# A nanobody against bacterial topoisomerase II

The starting design is a nanobody (VHH) modelled against a largely helical patch of bacterial topoisomerase II. The target sequence may represent just one domain of the enzyme.

Target sequence: MMETVRFRLNLSAEKMLAYYQGAAQQVVARASDGRRVQFPAQWLRRFVTAEGVTGLFEMRFGADRKLIDLQRIAD

Starting design: QLQLVESGGGLVQAGGSLRLSCTASGSPNVMGWFRQGPGKEREFVAVILWVTRVPFYVDSVKGRFTISRDNAKNTLYLQMNSLKSEDTAVYYCAASLDWNFSNPYWGKGTRVTVSS

Computed backbone of the complex, before any changes:
Amino acid sequence: MMETVRFRLNLSAEKMLAYYQGAAQQVVARASDGRRVQFPAQWLRRFVTAEGVTGLFEMRFGADRKLIDLQRIAD
Amino acid sequence: QLQLVESGGGLVQAGGSLRLSCTASGSPNVMGWFRQGPGKEREFVAVILWVTRVPFYVDSVKGRFTISRDNAKNTLYLQMNSLKSEDTAVYYCAASLDWNFSNPYWGKGTRVTVSS
Repeated sequence: MMETVRFRLNLSAEKMLAYYQGAAQQVVARASDGRRVQFPAQWLRRFVTAEGVTGLFEMRFGADRKLIDLQRIAD
Repeated sequence: QLQLVESGGGLVQAGGSLRLSCTASGSPNVMGWFRQGPGKEREFVAVILWVTRVPFYVDSVKGRFTISRDNAKNTLYLQMNSLKSEDTAVYYCAASLDWNFSNPYWGKGTRVTVSS
């Protein structure tokens, strides 16, 4: 069974810099359904722009909680 | 093992420009510049991301410094314009084989002195 979680990120360039410097490793966000989402910041590296990481994201994972996909689905 | 060689430091008047270079002897996944001013801790200056190639800068150098890279030469550059006395520091090239600088390799540093 596949599960899906949606959450908004508004991580500034300065915040992303902390992840690149190694000062922080985990991203914590609140999903639209109220669930707490925590995942390694490394998973965001392909979404980074000059403004940091912003938008609505969708995370899909399997029955064993293994990540299947992470996508930016909207601004 | 990465080896990093910086060059381009020197003495320059306030308002002037310098271009720093750093050549890597391997294939790093992230490279950036740090600096250490007199009596201060080493601080971040700029990084360029390998995947998106997006540059990030500390706020104090935004609009004045430009980080870039030449993949063919395996070389990182820092163009420093409108230099201020507070930019005086030893500038260090940093590189990592990981996605971030949690375990970096460092160059020996190149000194930049900005006179008023």

All structures and binding outcomes here are computed, not measured. Residues are numbered sequentially along each chain, without an antibody numbering scheme.

Binder residues L49, F56, W99 and N100 gather around target Y20, while binder F101 makes a backbone-to-backbone hydrogen bond with it. Binder F44 rests against target L17 and Q21, binder V51 and T52 against target R46, and binder V54 against target T49 and A50. Each mutant is built on, and compared with, the best design so far, called the template.

## Around target Y20 and R46

What happens when the binder takes F56Y and N100S?

Prediction: The mutant ranks worse. F56 lies against target A13, Y20, V48 and A50, and N100 hydrogen-bonds to the backbone of target Y19. The mutant cannot be placed reliably, but a hydroxyl may suit that nonpolar patch poorly, and serine may be too short for the bond.

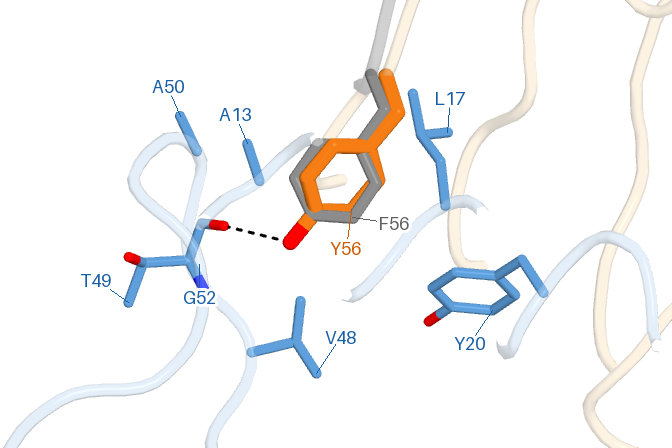
F56Y near target A13, Y20, V48 and A50, with the old side chain gray, the new one orange and the target blue. The close-ups each come from a single predicted structure, whose polar contacts are dashed; a bond that most other predictions lack is treated as absent in the text.

How do two new aromatic rings, V54Y and N100F, fare?

Prediction: Modelled binding is reduced, and the new contacts are uncertain. Tyrosine may crowd target T49 and A50 where valine fits, and phenylalanine lacks the amide that could bond to target Y19.

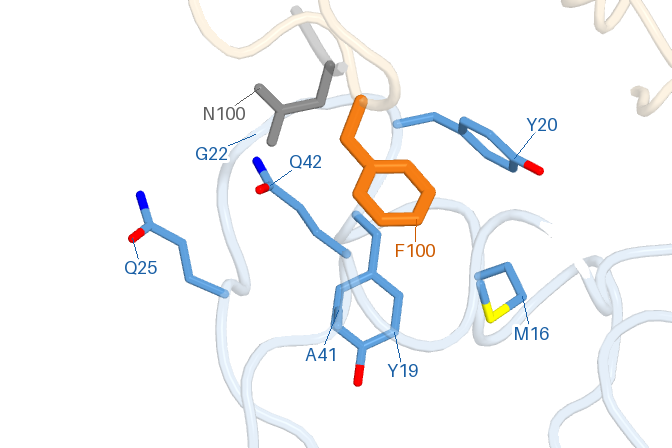
N100F beside target Y19, Y20 and Q25.

What about two smaller residues, V51S and R53G?

Prediction: This pair ranks better and becomes the template. Binder positions 51 and 52 leave target R46, and V54 leaves target A50. Meanwhile, binder V47 and F101 gain contact with target Y20, and W99 with target R45. Neither new residue holds a steady contact, so the benefit may come indirectly, from the loop settling differently.

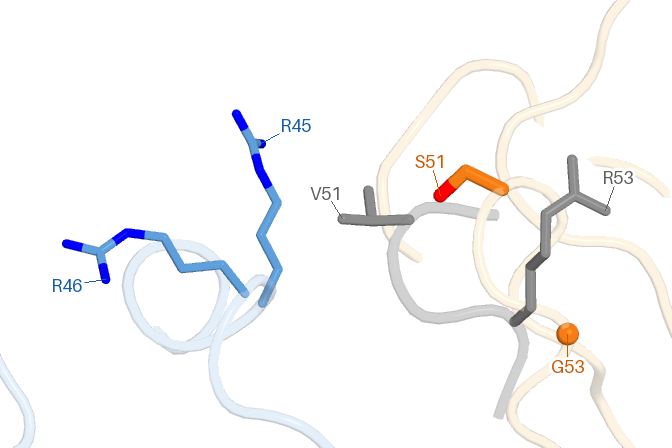
V51S and R53G with target R45 and R46.

Suppose leucine goes in twice, as F56L and N100L?

Prediction: The mutations are expected to be very damaging, and no dependable complex emerges. In the template, F56 spans target A13, M16, L17, Y20, V48 and A50, while N100 hydrogen-bonds to target Q25 and the Y19 backbone. Leucine probably covers less of that patch, and its side chain cannot form hydrogen bonds.

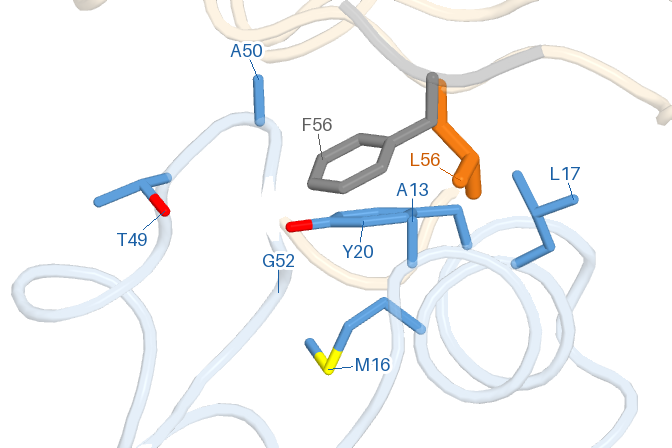
F56L overlaid on the template's pose, among target A13, M16, L17 and Y20.

Where do L49Y and P55M leave the design?

Prediction: It ranks far worse, with no trustworthy placement. L49 sits against target Y20 and V48, where tyrosine may be too large. P55 only grazes target A50, though replacing proline could also alter the backbone.

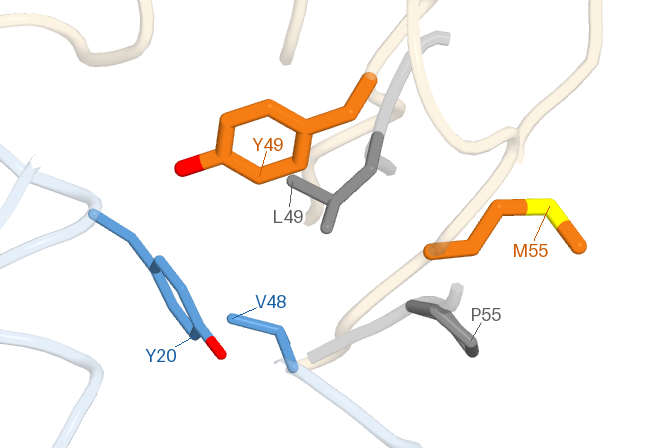
L49Y and P55M with target Y20 and V48.

## From target Y20 to Q42 and R45

What follows from W99F and F101Q?

Prediction: Computed binding is sharply reduced. W99 lies against target Y20, Q42 and R45, and F101 against target Y20 and Q21. Shrinking one ring and removing the other may sacrifice packing, although the mutant's arrangement is unresolved.

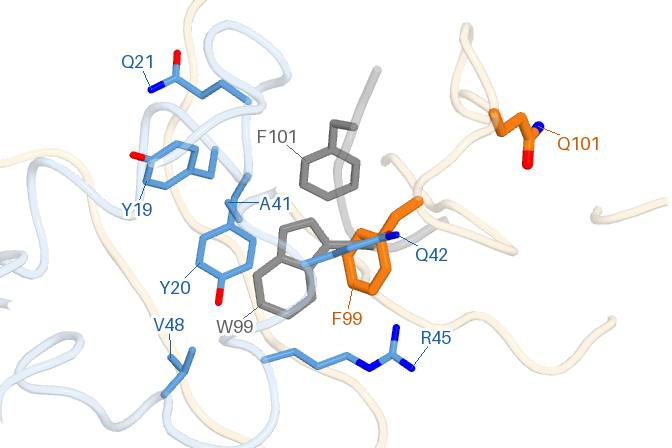
W99F and F101Q superimposed on the template's pose, near target Y20, Q21, Q42 and R45.

How does the combination S51D, F56Y and W99F compare?

Prediction: It ranks worse. D51 gains a salt bridge to target R45, and Y56 a hydrogen bond to the backbone of target T49. However, binder positions 56, 99 and 101 lose contact with target A50, Y20 and Q21, respectively. The new polar bonds may not repay the lost packing.

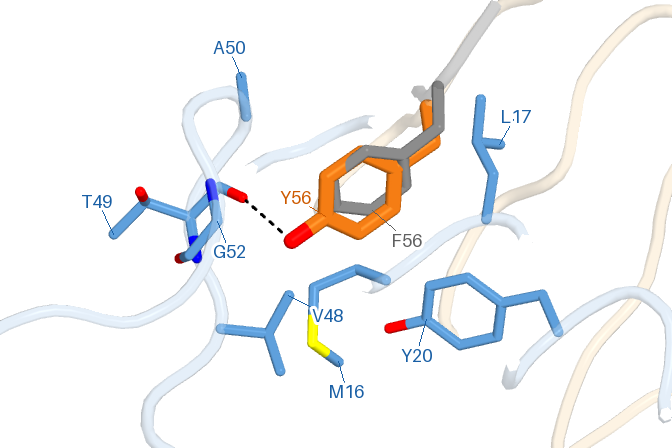
F56Y among target M16, L17, Y20, V48 and T49.

What do P55A and W99D do to the complex?

Prediction: They are expected to stabilize it, and both enter the template. D99 gives up tryptophan's contact with target Y20, but touches target Y19 and Q42 and forms a salt bridge with target R45. A55 has no lasting contact, so charge pairing is the likelier explanation, though the mutations are not tested separately.

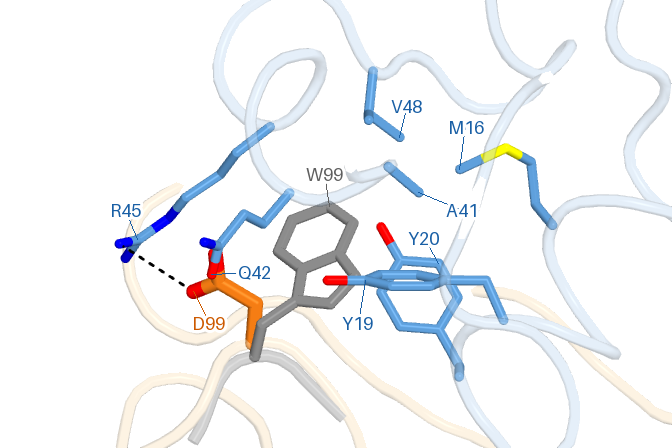
W99D with target Y19, Y20, Q42 and R45.

And if the binder now takes V47I and D99Q?

Prediction: The mutant ranks far worse, and its position on the target is unclear. Neutral glutamine cannot keep the salt bridge to target R45, and isoleucine may crowd the spot where V47 meets target Y20.

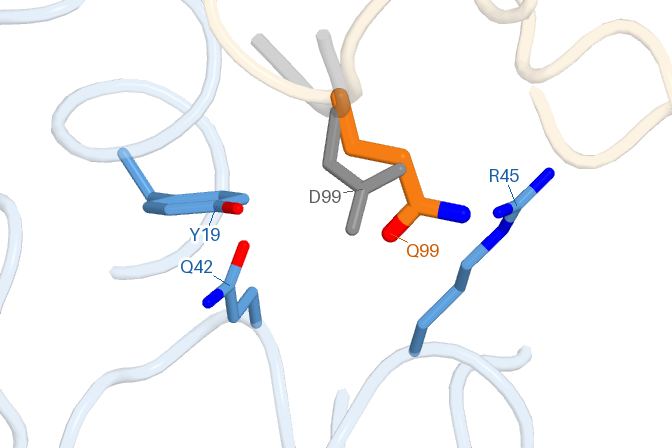
D99Q overlaid on the template's pose, beside target Y19, Q42 and R45.

## Target R45 and the neighbouring loop

What is the effect of S51D, V54I and F101I together?

Prediction: Modelled binding is improved, making this the template. D51 adds a salt bridge to target R45, which binder N29 and L49 now also contact. I54 keeps target T49 and reaches target V48. I101 loses the ring's packing but retains the hydrogen bond to target Y20, which uses only backbone atoms.

The gains apparently also outweigh the contacts lost between binder V47, F56 and N100 and target Y20, A50 and Q25, respectively. Since S51D appeared earlier in a mutant that ranks worse, its salt bridge is no guarantee.

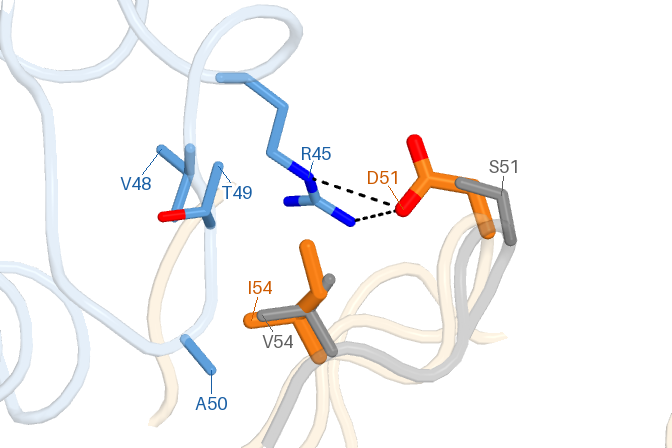
V54I and S51D alongside target R45, V48 and T49.

How does the template respond to N29E, W50R and S102A?

Prediction: The trio is expected to destabilize the complex greatly, and yields no reliable structure. N29 hydrogen-bonds to target R45, which W50 only brushes, while S102 skims target Q21 and G22. Glutamate may have the wrong reach, and arginine may repel target R45.

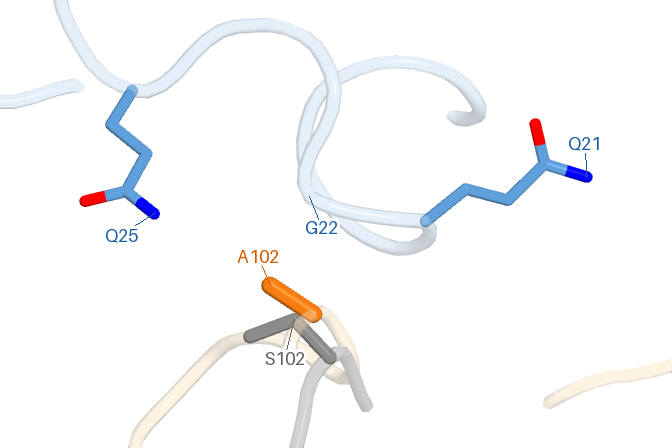
S102A near target Q21, G22 and Q25.

What if two side chains each grow by one carbon, through N29Q and D99E?

Prediction: Computed binding is greatly reduced. Q29 keeps only the backbone hydrogen bond to target R45. E99 still touches target Q42 but loses the salt bridge. A like-charge approach between binder D59 and target E14 also disappears, without rescuing the mutant. Length seems to matter here even when the chemistry is conserved.

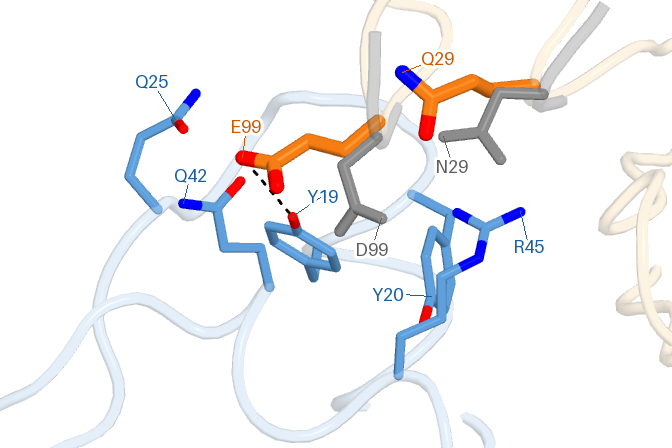
D99E and N29Q with target Y19, Q42 and R45.

How does N29Q fare when paired with D51Y?

Prediction: This mutant ranks far worse, and its contacts cannot be assigned. Tyrosine removes a charge that pairs with target R45, and glutamine may disturb the hydrogen bonding of N29 to that same arginine.

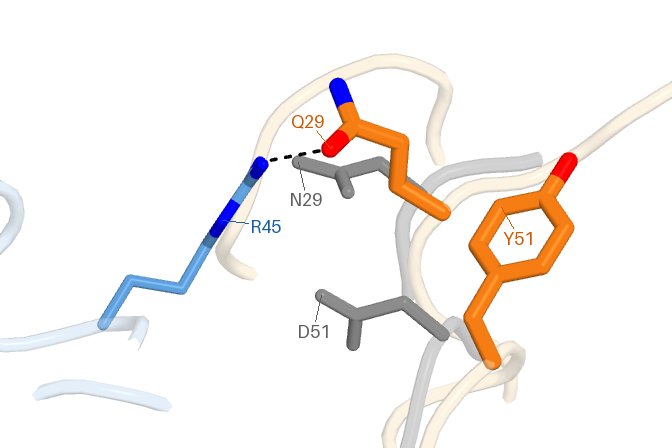
N29Q and D51Y beside target R45.

What should we expect from N29M and F56Y?

Prediction: The pair is computed to be strongly damaging. M29 rests against target R45 and keeps the backbone hydrogen bond, but loses asparagine's other bond. Y56 bonds to the backbone of target T49 while leaving target V48, and binder N100 regains its bond to target Q25. Hydrogen bonds added elsewhere apparently cannot replace the lost contacts.

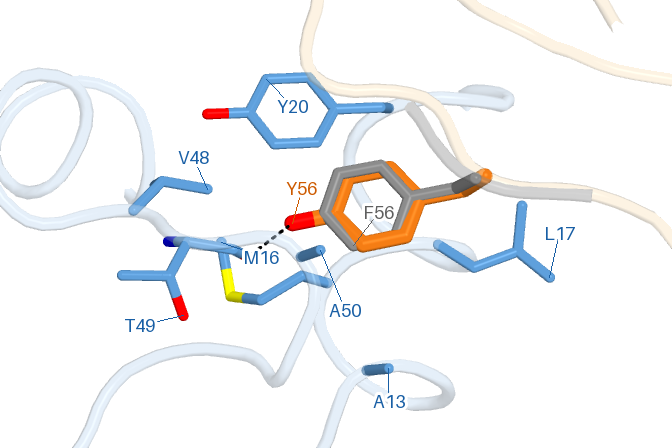
F56Y amid target A13, L17, Y20, V48 and T49.

What happens when two valines become charged, in V30D and V47K?

Prediction: Expected binding is much reduced, with no clear bound arrangement. V30 lightly touches target R45, and V47 target L17 and Y20. Such faint contacts explain little, though partly burying a charge could be costly.

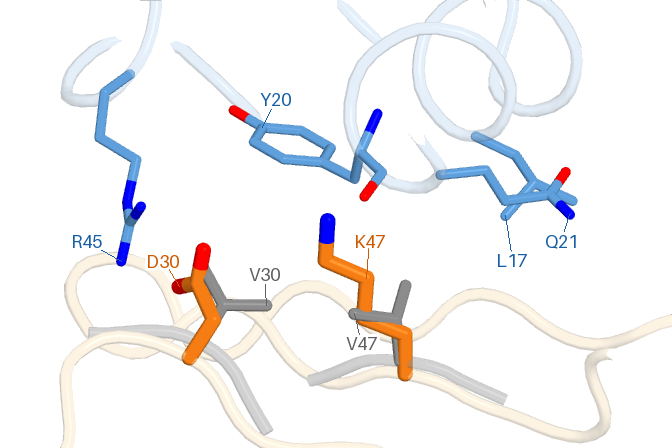
V47K and V30D laid over the template's pose, with target L17, Y20 and R45.

How do the aromatic mutations D51W and I54Y rank?

Prediction: They rank far worse, and the template stays. The new geometry is uncertain, but tryptophan cannot form the salt bridge to target R45, and tyrosine may be too bulky where I54 meets target V48 and T49.

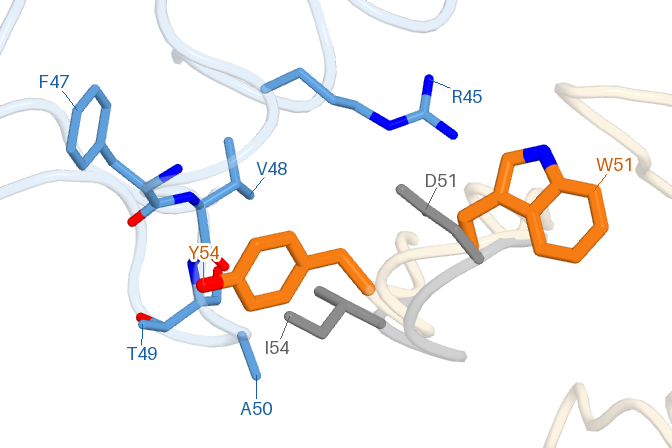
I54Y and D51W overlaid on the template's pose, near target R45, V48 and T49.

## The whole interface

The best design in the series carries V51D, R53G, V54I, P55A, W99D and F101I. It ranks far better than the start, and its interface is predicted with moderate confidence.

Final design: QLQLVESGGGLVQAGGSLRLSCTASGSPNVMGWFRQGPGKEREFVAVILWDTGIAFYVDSVKGRFTISRDNAKNTLYLQMNSLKSEDTAVYYCAASLDDNISNPYWGKGTRVTVSS

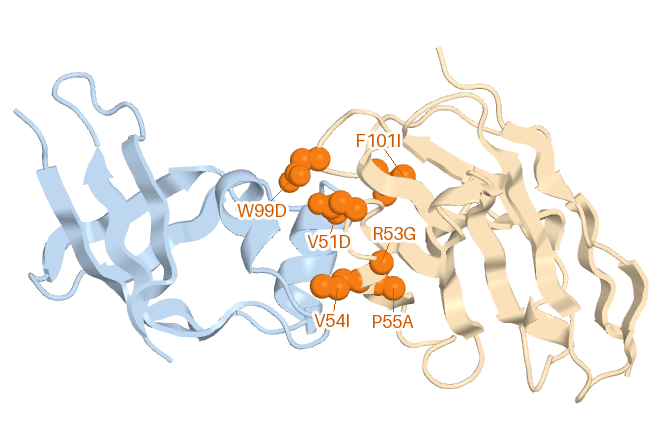
The final complex, with the target pale blue, the binder pale orange and side chains that differ from the start as orange spheres.

What, then, does this target want? Around target R45, the predictions favor short polar side chains: aspartates at binder positions 51 and 99 for salt bridges, and asparagine at 29 for hydrogen bonds.

On the nonpolar surface around target L17, Y20 and V48, they favor phenylalanine at binder position 56, leucine at 49 and a branched aliphatic residue at 54, alongside the unvaried F44. Binder N100 sits against target Y20 and G22, and position 101 bonds to the backbone of target Y20 as either phenylalanine or isoleucine.

The predictions disfavor aromatic rings at binder positions 49, 51 and 54, tyrosine or leucine at 56, longer side chains at 29, glutamate or glutamine at 99, replacing N100, and charges at 30 and 47. Every mutant combines mutations, so these preferences at single positions remain inferences.